Target, small ribosomal subunit protein bS6: MRAYEAVLIFRPEGDLLAGGREFVKTLFSGGGCKVLKEEDMGDRLLAYAVKKSKRGFYVFYELEAEPESIHAMDKALKLRNEILKYLFIRKEE

Starting binder, a nanobody (VHH): EVQLVESGGGLVQAGGSLRLSCVASGITVRDHYIAWYRQPPGNERDWVATIFGSSLRYADSVKGRFTVSRDNAKNTLYLQMNSLEPEDTATYYCWDLLNNIWGQGTLVTVSS

Backbone model:
Amino acid sequence: MRAYEAVLIFRPEGDLLAGGREFVKTLFSGGGCKVLKEEDMGDRLLAYAVKKSKRGFYVFYELEAEPESIHAMDKALKLRNEILKYLFIRKEE
Amino acid sequence: EVQLVESGGGLVQAGGSLRLSCVASGITVRDHYIAWYRQPPGNERDWVATIFGSSLRYADSVKGRFTVSRDNAKNTLYLQMNSLEPEDTATYYCWDLLNNIWGQGTLVTVSS
Repeated sequence: MRAYEAVLIFRPEGDLLAGGREFVKTLFSGGGCKVLKEEDMGDRLLAYAVKKSKRGFYVFYELEAEPESIHAMDKALKLRNEILKYLFIRKEE
Repeated sequence: EVQLVESGGGLVQAGGSLRLSCVASGITVRDHYIAWYRQPPGNERDWVATIFGSSLRYADSVKGRFTVSRDNAKNTLYLQMNSLEPEDTATYYCWDLLNNIWGQGTLVTVSS
């Protein structure tokens, strides 16, 4: 297990936001992550449009996960319309 | 088309055992992150266990009682559930992480 920080940016529209958050909850649990912190950072204007959205809902996470789980989750996140952008950063020990 | 089909659920007395099966088509269980979840009556789905490659992970509530295994020749994932308790009563689902595909579920009822 390694420590990670993650920022996920969801589509901010009601049903898409709810669906995206539900998907990420499933993804992190099924991927074997321990979610240490989850902080809603709110709806924000993007520097440029992403997937035709000018706004996104930001959520910050602190996670413990295996590196191979991060790779699998990365592949899954790329397929989701509900997710505008995401970034995982491995924390130094 | 990716499909997952669970089976093996039923009524069992507390302390008993059941083996659930998840038969996959359209994917290879060897190469996919597949997890077991359960949904107790009137509650949200809870994660149970995940298998990927040689990696196995279990929720604390089932650790030591449940075992995940697979049969690559039959493209099937198993959940061996031992020492069942009434709180294990739920519909059990398998889930493919990459495709976000769920099976239809199989009901397990553990009576006192």

The site is mostly helical. One target stretch runs from F23 through K25, T26, L27 and S29 to the glycines G30, G31 and G32, where the lack of side chains leaves backbone accessible. The other runs from E68 and S69 through A72, M73, K75, A76 and L79 to the loop residue R80. The binder meets them with all three CDR loops and the framework residues Y37, E44, W47 and W102. Numbering is sequential along each chain and follows no antibody scheme.

All structures and binding effects here are computed estimates, which only experiments could confirm. Each variant is compared with the reference, the best design so far, beginning with the starting binder.

Tried R57L/L97Y; binding to the target rises, per model. In CDR2, R57 lies against target G32 and E66, whereas L57 only grazes G31 and S69. In CDR3, L97 contacts target L27, A72 and M73; Y97 keeps L27, adds G30 and hydrogen-bonds to the backbone of G30 and G31.

Elsewhere, binder W47 gains target G32, F52 gains S69, and S55 forms a hydrogen bond to E68, while Y33 loses its bond to S69 and W95 leaves G30. The new backbone bonds may help, but neither substitution is tested alone. Both enter the reference.

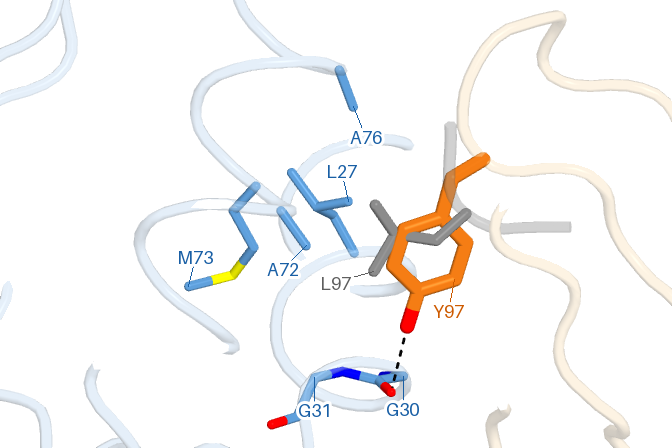
L97Y, with the old side chain in gray, the new one in orange, and target L27, G30, G31, A72, M73 and A76 in blue. Here and below, any dashes link polar atoms that lie close in one sampled model; the discussion ignores those that don't recur across predictions.

Entry for S55N; relative to the reference, predicted binding is essentially unchanged. S55 in CDR2 hydrogen-bonds to target E68, while the longer asparagine only brushes it. That bond therefore seems to contribute little in this setting. The reference keeps S55.

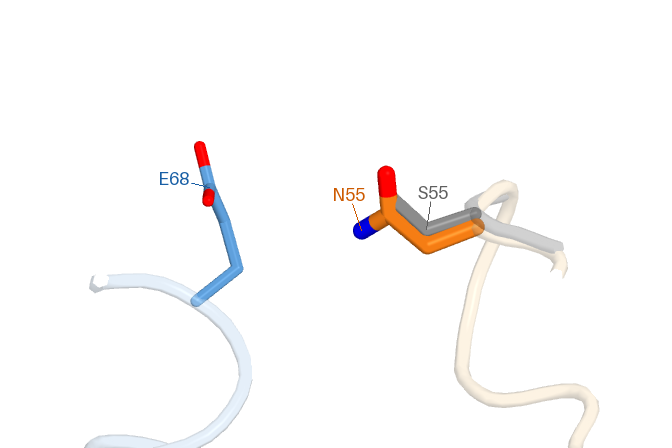
S55N beside target E68.

The short version for Y33R/F52Y: much worse binding is predicted. In the reference, Y33 in CDR1 rests on target A72, and F52 in CDR2 covers G31, S69 and A72. The variant cannot be placed reliably, so its contacts are unknown. Either the new charge or the added hydroxyl could be responsible, and neither is kept.

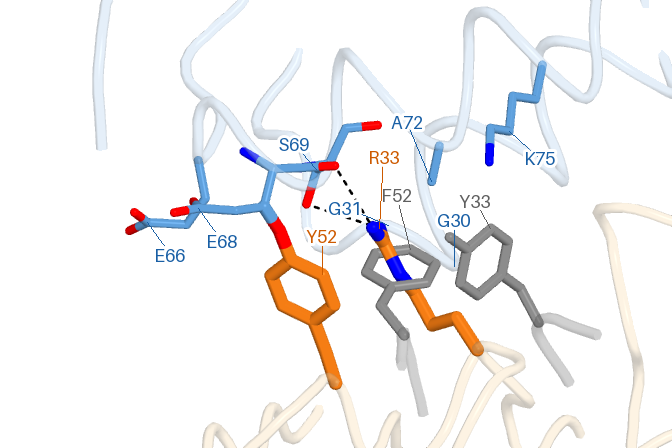
Y33R and F52Y, with target residues including G31, E68, S69 and A72.

Variant S55A/L98F, predicted outcome: binder far looser than the reference. S55 bonds to target E68, and L98 in CDR3 sits against K75, A76 and L79. No dependable binding geometry emerges for the variant. Since S55N gives up the same bond at no evident cost, suspicion falls on the bulky ring at 98, although the pair does not isolate it. Both are dropped.

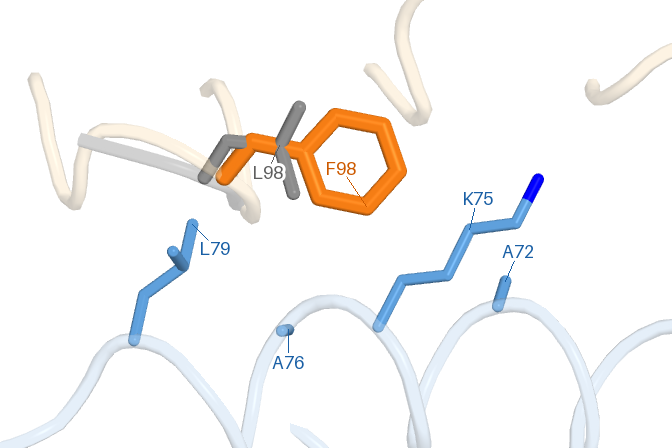
L98F among target A72, K75, A76 and L79.

Tried N100Q; modelled binding drops sharply. N100 in CDR3 fits against target F23 and R80, and with glutamine the complex is too uncertain to interpret. The amide is retained and only a methylene is added, which suggests that side-chain length matters, either for fit or for loop shape. N100 stays.

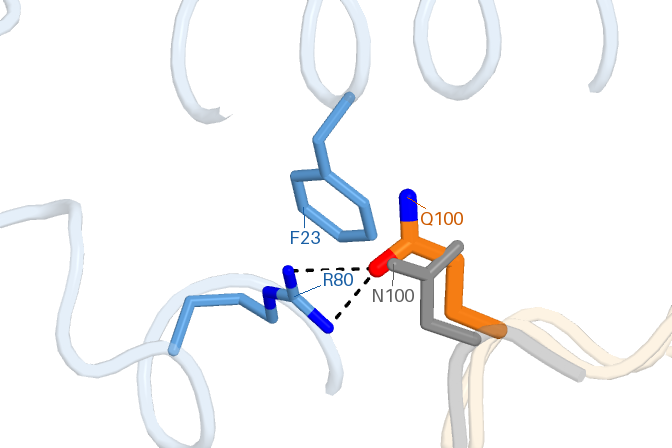
N100Q with target F23 and R80.

Entry for F52R/Y97M; relative to the reference, predicted binding improves. Binder R52 retains the phenylalanine's contacts with target S69 and A72, trades G31 for E68, and hydrogen-bonds to S69. Binder M97 gives up the tyrosine's backbone bonds and lies against target L27, A72 and A76. Plausibly, a polar side chain suits the E68 and S69 edge while flexible methionine suits the nonpolar patch. Both are carried forward, with their separate contributions unresolved.

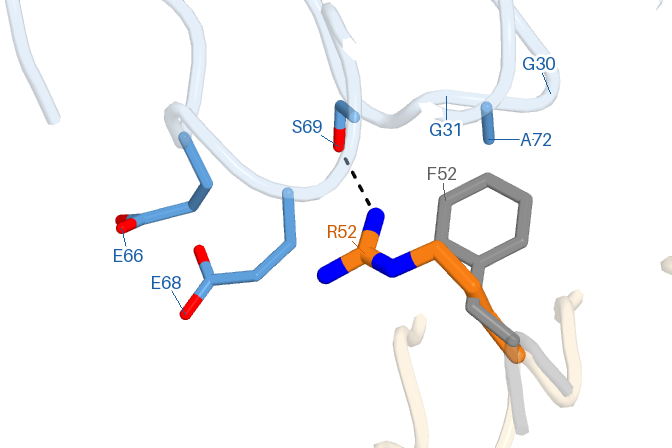
F52R near target G30, G31, E66, E68, S69 and A72.

The short version for L57Q/W95R: expect much weaker binding. Binder L57 touches target G31, and W95 in CDR3 spans F23, T26 and L27. The variant has no trustworthy placement. Putting a charge on that largely nonpolar surface is a likely cost, though L57Q may contribute too. The reference stands.

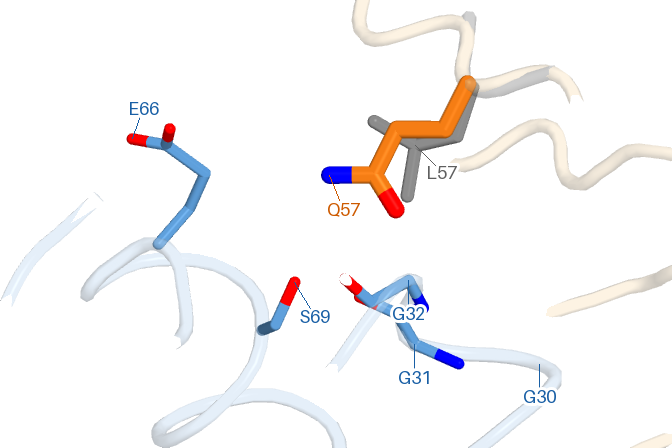
L57Q laid onto the reference pose, with target G30, G31, G32, E66 and S69.

Variant T50S, computed outcome: binder much looser than the reference. Threonine and serine at this CDR2 position both hydrogen-bond to the backbone of target G30, and the only contact lost is between binder R52 and target E68. That hardly explains so large a drop. The threonine methyl may help hold its neighbors in place, and T50 is retained.

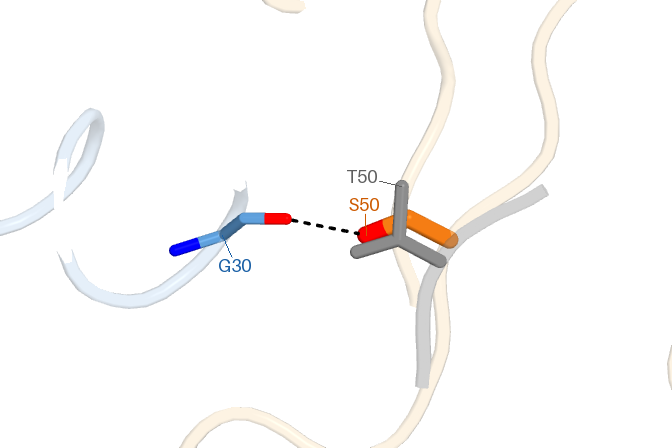
T50S next to target G30.

Tried Y33P/T50V; binding falls steeply, per model. Binder Y33 contacts target A72 and T50 bonds to G30, but the variant yields no reliable complex for comparison. Valine lacks the hydroxyl needed for that bond, and proline may distort CDR1. Either could account for the result, and both are discarded.

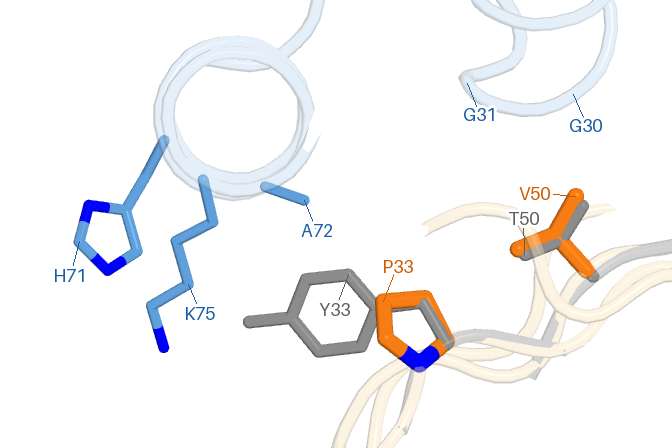
Y33P and T50V laid onto the reference pose, with target G30, G31, H71, A72 and K75.

Entry for Y33N; computed binding improves on the reference. The tyrosine rests on target A72, which asparagine scarcely reaches, and binder M97 and L98 both lose contact with target A76. These losses do not explain the gain, but an aromatic ring appears unnecessary at 33. N33 joins the reference.

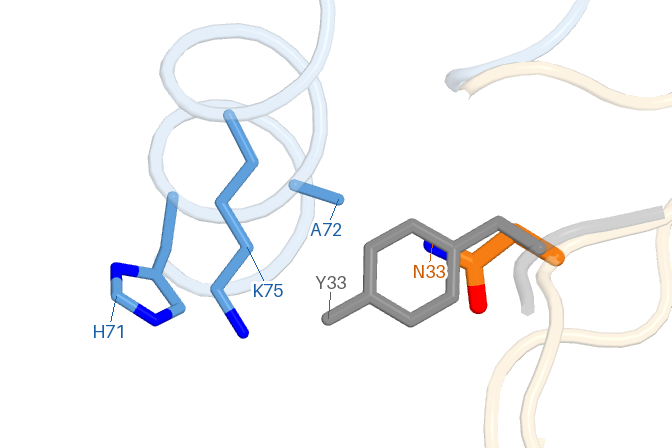
Y33N with target H71, A72 and K75.

The short version for W95G: far worse binding is expected. The tryptophan covers target F23, T26 and L27; glycine removes the whole side chain and leaves no credible bound arrangement. This single substitution supports reading W95 as a hydrophobic anchor, although glycine may also loosen the loop. W95 stays.

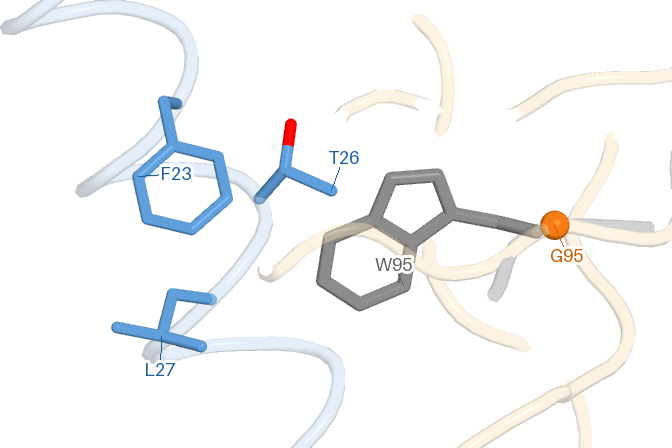
W95G laid onto the reference pose, with target F23, T26 and L27.

Variant R52Q, predicted outcome: binder tighter than the reference. Glutamine contacts target E68 and S69 and hydrogen-bonds to S69, just as arginine does, so the contacts leave the improvement unexplained. A positive charge appears dispensable here despite the nearby glutamate, and a shorter neutral side chain may be easier to accommodate. Q52 is carried forward.

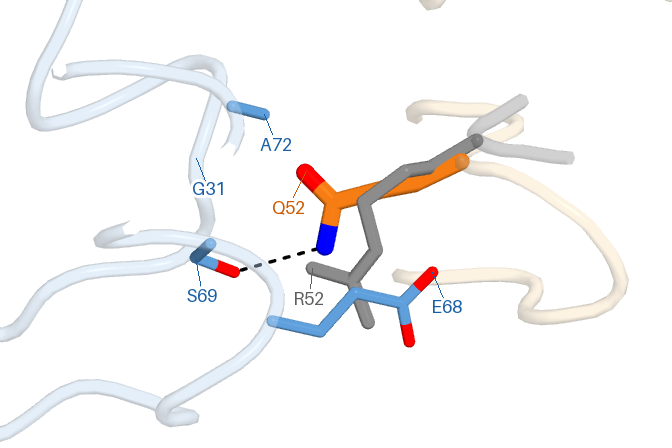
R52Q beside target G31, E68, S69 and A72.

Tried S55N/W95H; predicted binding drops a long way. Binder N55 again forfeits the bond to target E68. Where W95 covers target T26 and L27, the smaller histidine only skims T26, and binder M97 also loses target M73. S55N alone is about neutral in an earlier reference, so reduced packing at 95 is the likelier cause. Neither substitution is kept.

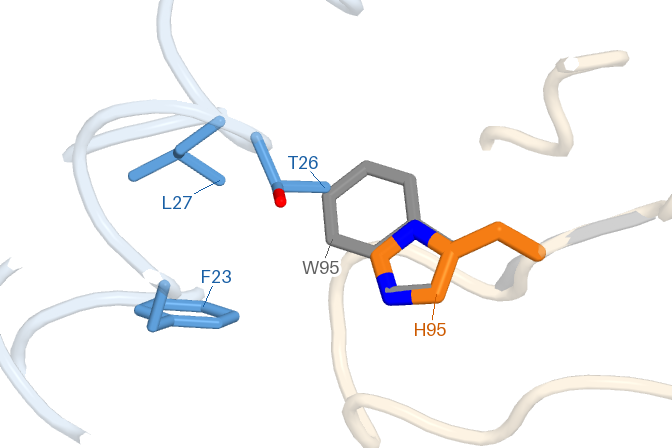
W95H with target F23, T26 and L27.

Entry for T50E/L98V; relative to the reference, modelled binding deteriorates greatly. Binder T50 bonds to the backbone of target G30 and L98 leans on K75 and L79; the variant's own contacts cannot be assigned with confidence. Glutamate may bring an awkward charge close to the backbone, and valine may be too short to reach the helix. The reference is unchanged.

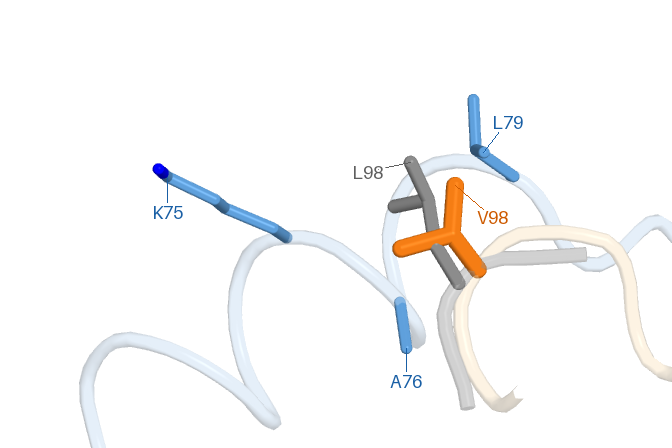
L98V laid onto the reference pose, with target K75, A76 and L79.

The short version for L57Y/M97V: much poorer binding, per model. Binder Y57 settles against target G31 and G32, which leucine only grazes. However, V97 replaces methionine's packing on target L27, A72 and M73 with glancing contacts to F23, L27 and A76, and binder Q52 loses its packing on S69. The short, branched valine probably underfills the patch, though its effect is not isolated. Both are set aside.

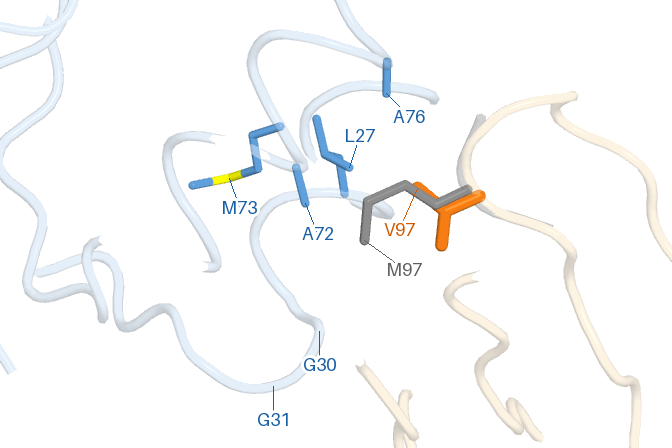
M97V among target L27, G30, G31, A72, M73 and A76.

Variant M97Y, modelled outcome: binder far looser than the reference. Tyrosine keeps target L27 but loses A72 and M73, while binder L57 gains target G31. The backbone bonds that Y97 makes in R57L/L97Y do not return, so its value seems to depend on the surrounding residues, or that earlier gain may come from R57L. M97 stays.

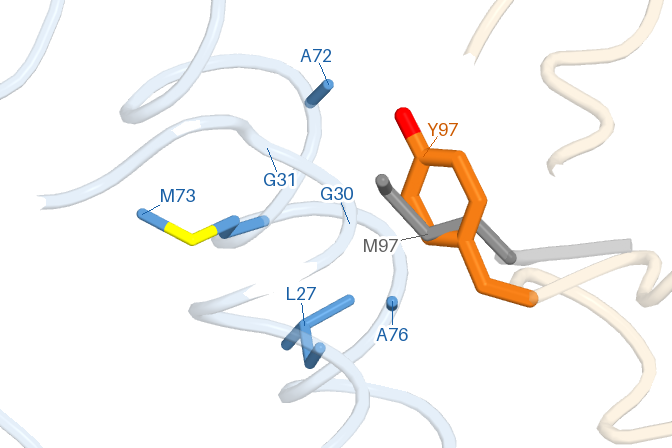
M97Y among target L27, G30, G31, A72, M73 and A76.

The best design overall is Y33N/F52Q/R57L/L97M relative to the start. It is predicted to bind far better than the starting binder, and its interface is modelled with confidence.

Final sequence: EVQLVESGGGLVQAGGSLRLSCVASGITVRDHNIAWYRQPPGNERDWVATIQGSSLLYADSVKGRFTVSRDNAKNTLYLQMNSLEPEDTATYYCWDMLNNIWGQGTLVTVSS

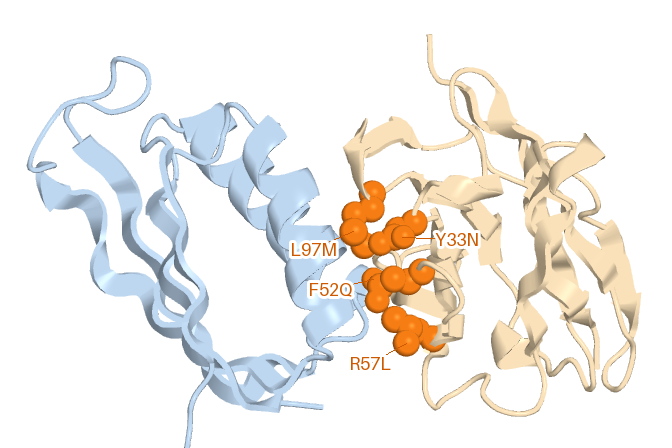
The whole final complex, with the target in pale blue, the binder in pale orange, and side chains that differ from the start as orange spheres.

For this target, the predictions favor a nonpolar CDR3 surface bridging both helical stretches: a large aromatic W95 on target T26 and L27, a long, flexible M97 on L27, A72 and M73, and L98 on K75 and L79. Beside them, the short amide of N100 fits against target F23 and R80.

In CDR2 they favor neutral hydrogen-bonding side chains, with T50 on the backbone of target G30 and Q52 on S69. The bond from binder S55 to target E68 seems optional, and asparagine is preferred to tyrosine at binder position 33. The framework contacts persist but are untested by substitution: Y37 bonds to target T26, S29 and G30, E44 forms a salt bridge with K25, W47 covers S29, G30 and G32, and W102 rests on T26.

The predictions argue against shrinking W95, putting tyrosine at 97 in the final design, and even the conservative substitutions T50S and N100Q. Charge at 50 or 95, arginine or proline at 33, valine at 97, and replacement of L98 also look unfavorable, though that evidence comes only from paired substitutions.